Client: What surface of the target, a bacterial VOC family protein, does this nanobody cover?

Consultant: A patch of strands and adjoining loops, where aromatic side chains mix with polar ones. The structures and binding effects we discuss all come from computer prediction, with nothing measured at the bench.

Client: The target sequence is: MKLNQVTVTVDNMDAAIAFYERLGMTLIVHTHERYARFELPGGETFSLHLGDRPGTDGPALYFEVENVDTEYDRLRRAGIEFDTEPVTQSWLWREAWFSDPAGNRLCLYRAGENRRFPPWRKKG

The starting nanobody is: QVQLVESGGGSVQAGGSLRLSCAASGVTFILNIMGWFRQAPGKQREFVAAIFLETGKTYYADSVKGRFTITRDNAKNTMYLQMDSLKPEDTAVYYCNAVRIIGEFERPQYWGQGTQVTVSS

Predicted structure:
């Protein structure tokens, strides 16, 4: 089983498409302003569905990059506004947080082996 | 409510050693992680070391690995950072940090006031 497709809700499809294209995603499906699907360089897919703004209970989306600082600088130059600068948290993830136009919370991150094998991983 | 108080900062020459202490008080049993961060003038605060309280496992930034050792005395609710082979680049204000992990977006952090470490060439 692989989790390699996620759909999130946006409230303005044109603005959302422009935003995710600025992140470097490739638009591969666009249907009647209500649905869009993107492809990421690794082969993952990501979709937008038109609906009401999700609020604070929506998903957190994490995008793994090789170097958070480099991608943070690149995206800032492309006009992305970040809520935080890159920071290495004491739970061993380097993170930079931002939001899409609909308020979905997004994170550039790098965790290396600590994504799956943190020091507190459950045995099993 | 958790309060953290650092001590042990000071000035040393390159190659020297210092030991920082962080005394924790209040509702300390709720904490998941304790650690050290540092901030040099004109730079972003950066991660130095962490200890995971349930397991006792430790982690270090690459820049200090092999030179710094984080430990904890559970009886005293005190965390230590032993800093050996100090370099001028280690000059910074060092902050004690503690984290409670309640949920993805609810990770209260607690910070000490900071203690200055100065390493002269």
């Amino acid at each position: 089983m692989k989790l390699n497709q996620v759909t999130v809700t946006v409230d303005n499809m044109d603005a959302a498409i422009a935003f995710y294209e600025r992140l470097g995603m490739t638009l591969i499906v666009h249907t009647h302003e209500r649905y869009a699907r993107f492809e990421l360089p690794g082969g993952e897919t990501f979709s937008l569905h038109l609906g009401d703004r999700p609020g604070t209970d929506g998903p957190a989306l994490y995008f793994e990059v090789e170097n958070v600082d480099t991608e943070y600088d690149r995206l800032r130059r492309a006009g992305i506004e970040f809520d935080t600068e890159p920071v290495t948290q004491s739970w061993l993830w380097r993170e930079a947080w931002f939001s899409d136009p609909a308020g979905n919370r997004l994170c550039l991150y790098r965790a290396g082996e600590n994504r799956r094998f943190p020091p507190w991983r459950k045995k099993g | 409510q958790v309060q953290l108080v650092e001590s042990g900062g000071g000035s040393v020459q390159a190659g020297g050693s210092l030991r920082l202490s962080c005394a924790a008080s209040g509702v300390t049993f709720i904490l998941n992680i304790m650690g050290w961060f540092r901030q040099a003038p004109g730079k972003q605060r950066e991660f130095v070391a962490a200890i995971f309280l349930e397991t006792g496992k430790t982690y270090y930034a690459d820049s200090v690995k092999g030179r710094f050792t984080i430990t904890r005395d559970n009886a005293k609710n005190t965390m230590y950072l032993q800093m050996d082979s100090l370099k001028p680049e280690d000059t910074a204000v060092y902050y004690c940090n503690a984290v409670r992990i309640i949920g993805e977006f609810e990770r209260p952090q607690y910070w000490g006031q900071g203690t200055q470490v100065t390493v002269s060439s």

Numbering runs sequentially along each chain, without an antibody scheme. What does E104W+R107I do in the binder's CDR3?

Consultant: It is predicted to diminish binding. E104 originally hydrogen-bonds to the target's Y62, and R107 lies against the target's W91. Tryptophan cannot accept that bond as glutamate does, and isoleucine lacks arginine's reach. The variant has no reliable pose, so either loss could matter.

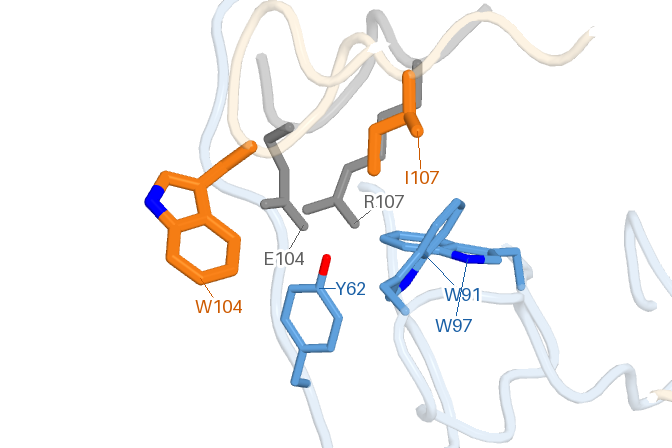
E104W+R107I laid onto the earlier pose near target Y62, W91 and W97, with old side chains gray, new ones orange and target residues blue. Throughout, dashed lines are the polar contacts of just the one model drawn; the discussion ignores those that don't recur across predictions.

Client: How about I33L+Y59F, in CDR1 and CDR2?

Consultant: Predicted affinity falls. In the starting design, I33 rests on the target's S90 and W91, and Y59 on its L92. One replacement moves a branch point and the other removes a hydroxyl, yet these modest changes leave the binder's placement uncertain.

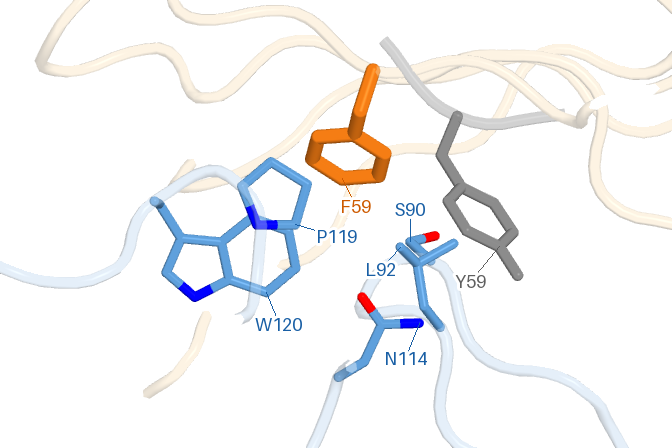
Y59F near target S90, L92, P119 and W120.

Client: And I33L alone?

Consultant: That too is predicted to diminish binding, again without a dependable pose. Leucine is as large and greasy as isoleucine but branches farther from the backbone, so the fit against the target's S90 and W91 probably depends on shape.

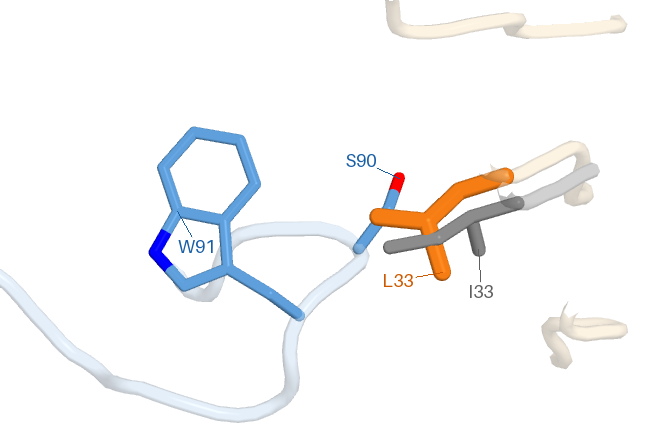
I33L beside target S90 and W91.

Client: What happens with F52I in CDR2?

Consultant: Predicted affinity falls. The binder's F52 meets the target's W91, L92, P119 and W120. Isoleucine yields no settled pose, perhaps because a short, branched side chain cannot cover that hydrophobic surface as a flat ring does.

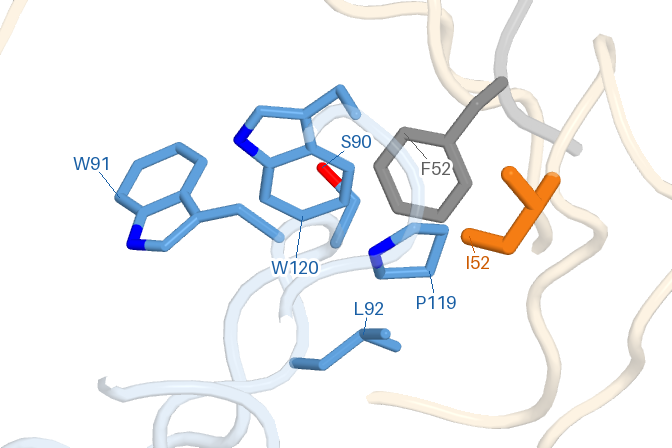
F52I among target W91, L92, P119 and W120.

Client: What about Y59F+N97L?

Consultant: The pair is predicted to diminish binding, and the complex becomes uncertain. The binder's Y59 lies on target L92, while N97 in CDR3 hydrogen-bonds to target S90. Leucine cannot make that bond, but its effect is inseparable here from losing the tyrosine hydroxyl. The starting design remains the running best.

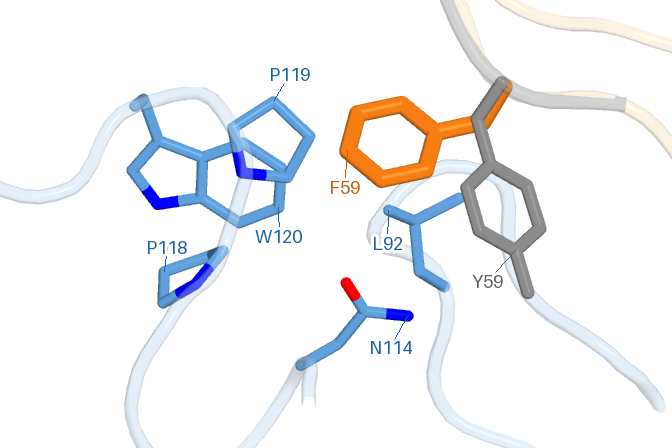
Y59F laid onto the earlier pose near target L92, P119 and W120.

Client: How does E104P+F105G fare in CDR3?

Consultant: Predicted affinity rises, making this the running best. The binder gives up E104's hydrogen bond to target Y62 and F105's packing on target A60, W97 and R105. Proline only grazes A60 and Y62, and glycine only grazes Y62 and W97.

The gains appear elsewhere. Framework Q44 bonds to target R94, framework F47 trades target T88 for L92, and Y59 bonds to the backbone of target S90. Proline restricts a loop while glycine permits unusual turns, so together they may let the binder settle differently.

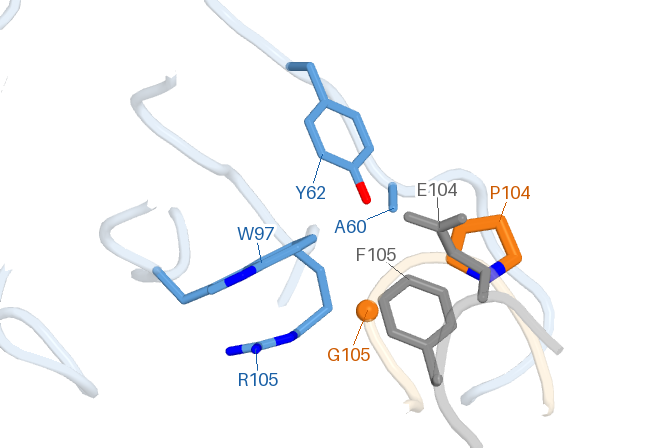
E104P+F105G near target A60, Y62, W97 and R105.

Client: On that background, what does F52Y+G103S do?

Consultant: Predicted affinity falls sharply, and no trustworthy pose emerges. The binder's F52 now lies against target W120, while G103 in CDR3 has no lasting contact. The added hydroxyl could disturb the ring's fit, or serine could restrict a turn that needs glycine.

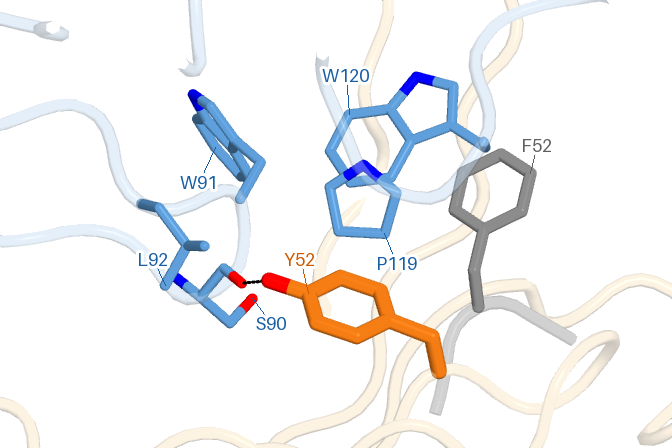
F52Y near target W91, L92, P119 and W120.

Client: And G103S+E106R, both in CDR3?

Consultant: This variant is predicted to diminish binding. Position 103 stays off the target either way. E106 has no lasting contact, and its arginine replacement merely brushes target D57, while the bond from binder Q44 to target R94 disappears. G103S is common to this variant and the previous one, which makes it a suspect, though it is never tested alone.

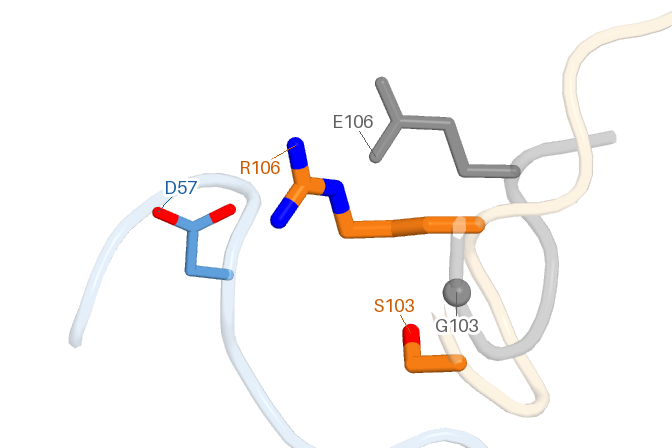
G103S+E106R with target D57.

Client: What comes of F52Y+T55N in CDR2?

Consultant: It is predicted to boost binding and becomes the running best. Tyrosine lies on target W120 as phenylalanine does, and position 55 only skims W120 before and after. The contacts don't explain the gain, and neither replacement can take sole credit. Tyrosine is evidently acceptable here, which adds to the suspicion about G103S.

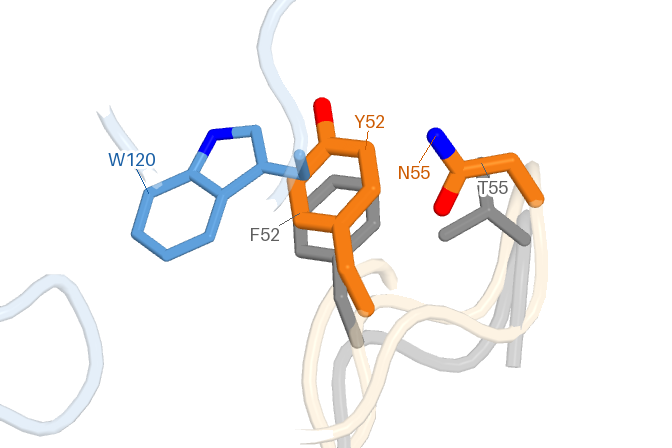
F52Y+T55N beside target W120.

Client: What if E106R goes in by itself?

Consultant: Predicted affinity rises, so it joins the running best. Where glutamate makes no steady contact, arginine reaches target T56 and forms a salt bridge with target D57, although binder Q109 loses its packing on target W91. A long, positive side chain plausibly suits this acidic spot on the loop. The earlier variant with E106R also carries G103S and lacks the CDR2 replacements, which may explain the difference.

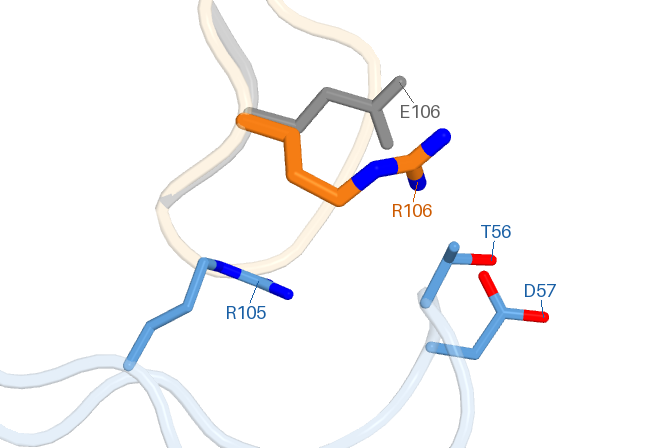
E106R near target T56, D57 and R105.

Client: How does I33L behave in this setting?

Consultant: Once more, predicted affinity falls. This time the pose holds, and leucine touches target W91 just as isoleucine does. The contacts offer no explanation, but the same result on two backgrounds suggests a preference for isoleucine's shape.

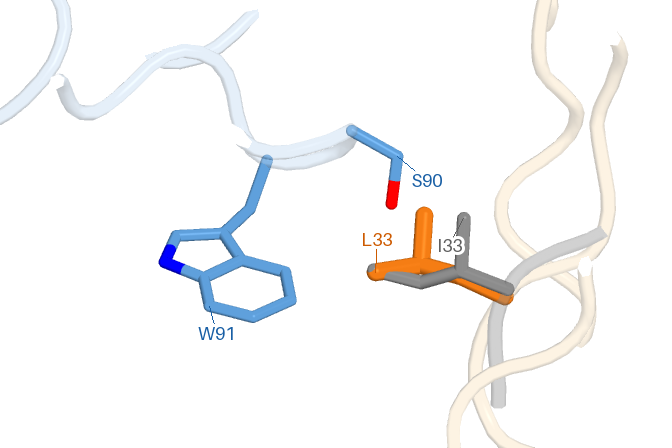
I33L next to target S90 and W91.

Client: What about I33V+Y59L?

Consultant: It is predicted to diminish binding greatly, leaving no credible pose. Valine shortens the binder side chain that meets target W91. By now Y59 bonds to the backbone of target S90 and lies against S90, L92, P119 and W120. Leucine offers neither hydroxyl nor ring, a likely cost, although valine may contribute.

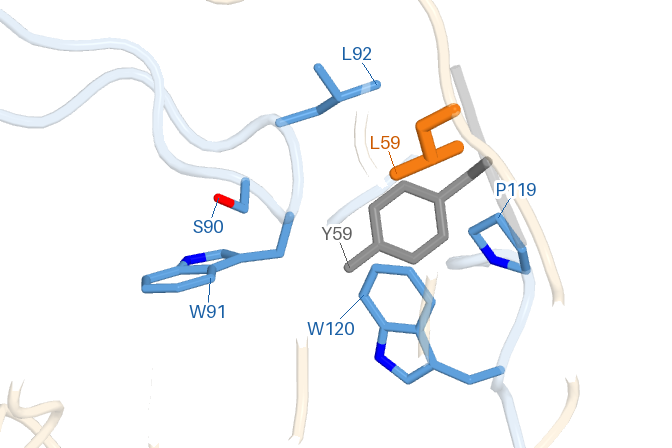
Y59L among target S90, L92, P119 and W120.

Client: And P104L+G105A in CDR3?

Consultant: Predicted affinity falls steeply, with no well-defined complex. In the running best, the binder's P104 rests on target P59 and makes a backbone hydrogen bond with target R105. The binder's G105 lightly touches target A60, Y62, W97 and R105. Leucine removes proline's constraint and alanine adds a methyl, so either could upset a close-fitting turn.

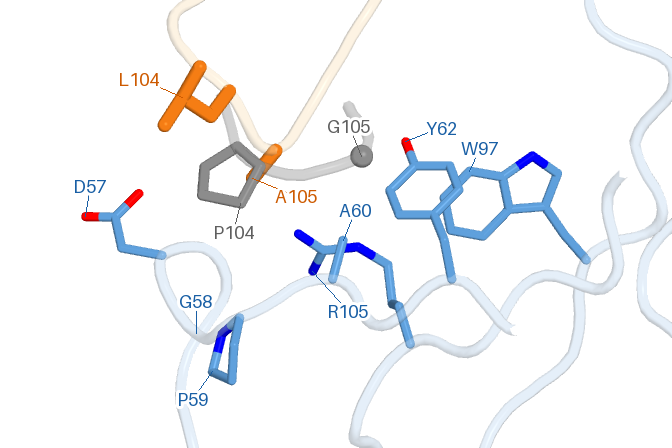
P104L+G105A laid onto the earlier pose near target P59, A60, Y62, W97 and R105.

Client: What does I33L+G105Q give?

Consultant: A large fall in predicted affinity, and an unresolved pose. I33L alters the side chain against target W91, but alone it costs less on this same background. That points to glutamine adding harm, perhaps by crowding target A60, Y62 and W97 or bending the turn. The starting phenylalanine does fit at binder position 105, but in a loop without P104.

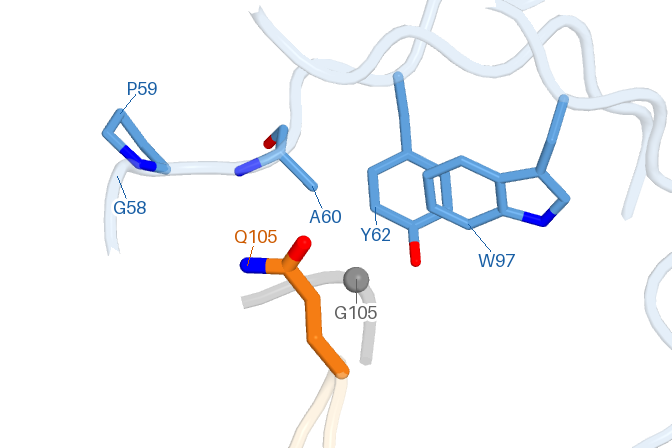
G105Q near target A60, Y62 and W97.

Client: How about P104G+R107I?

Consultant: This pair is predicted to diminish binding substantially. Glycine loses proline's contacts with target P59 and R105, while isoleucine still meets target W91 as arginine does. Binder Q44 switches its bond from target R94 to E85, Y59 loses its bond to target S90, and K57 leaves target W120.

The binder regains N97's bond to target S90 and Q109's packing on target W91, apparently without compensating. A looser CDR3 may shift the whole interface, though R107I could share the blame.

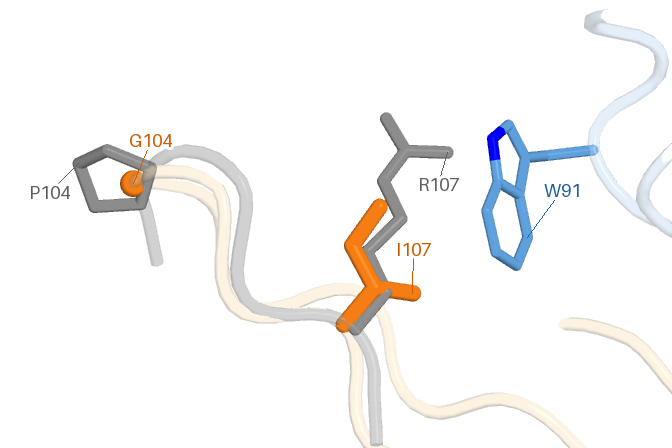
P104G+R107I near target W91, with the old binder laid onto the new pose.

Client: What is the effect of P108Q in CDR3?

Consultant: It is predicted to boost binding and is carried forward. Neither proline nor glutamine keeps contact with the target, so contacts don't account for this. Freeing the backbone here might help its neighbours settle.

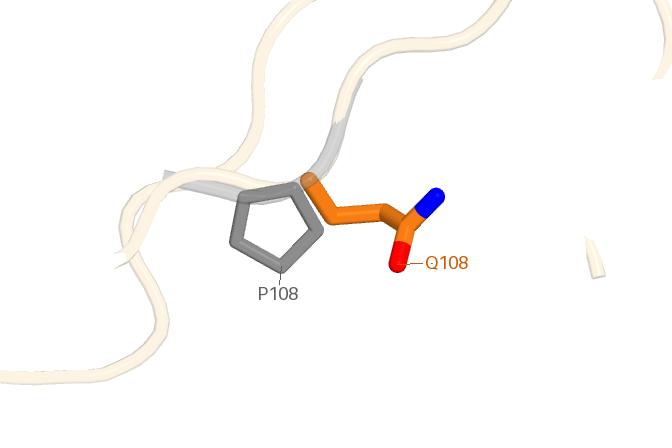
P108Q, with no target residue close enough to be drawn.

Client: Which design is best overall?

Consultant: The one carrying F52Y+T55N+E104P+F105G+E106R+P108Q. Its modelled interface is confident, and its predicted affinity is far above that of the start.

Its sequence is: QVQLVESGGGSVQAGGSLRLSCAASGVTFILNIMGWFRQAPGKQREFVAAIYLENGKTYYADSVKGRFTITRDNAKNTMYLQMDSLKPEDTAVYYCNAVRIIGPGRRQQYWGQGTQVTVSS

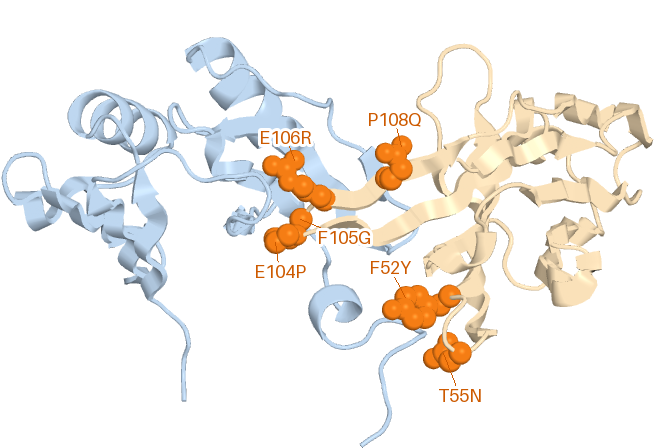
The final complex, with the target pale blue, the binder pale orange and side chains that differ from the start as orange spheres.

Client: So what does this target want from a binder?

Consultant: The predictions favor close packing around the target's S90, W91, L92 and W120. The binder's I33, V99, R107 and Q109 surround W91, with isoleucine preferred over leucine at 33. Its Y52 and K57 meet W120, and an aromatic ring appears important at 52. Y59 supplies both a broad ring and a hydroxyl for the backbone of target S90.

The framework contributes too, with F37 and F47 against target S90 and Q44 bonding to target P86 and R94. In CDR3, Q109 bonds to target Q89.

Elsewhere in that loop, the predictions favor proline and glycine together at binder positions 104 and 105, arginine at 106 and glutamine at 108. In the final model, P104 lies on target D57 and G58. R106 bonds to the backbone of target T56 and sits near the like-charged target R105, without the earlier salt bridge, so charge pairing may not be its whole value.

The predictions argue against leucine at binder position 33 and isoleucine at 52. They also discourage replacing Y59, G103 or either residue of the proline-glycine pair, though that evidence comes from combined replacements.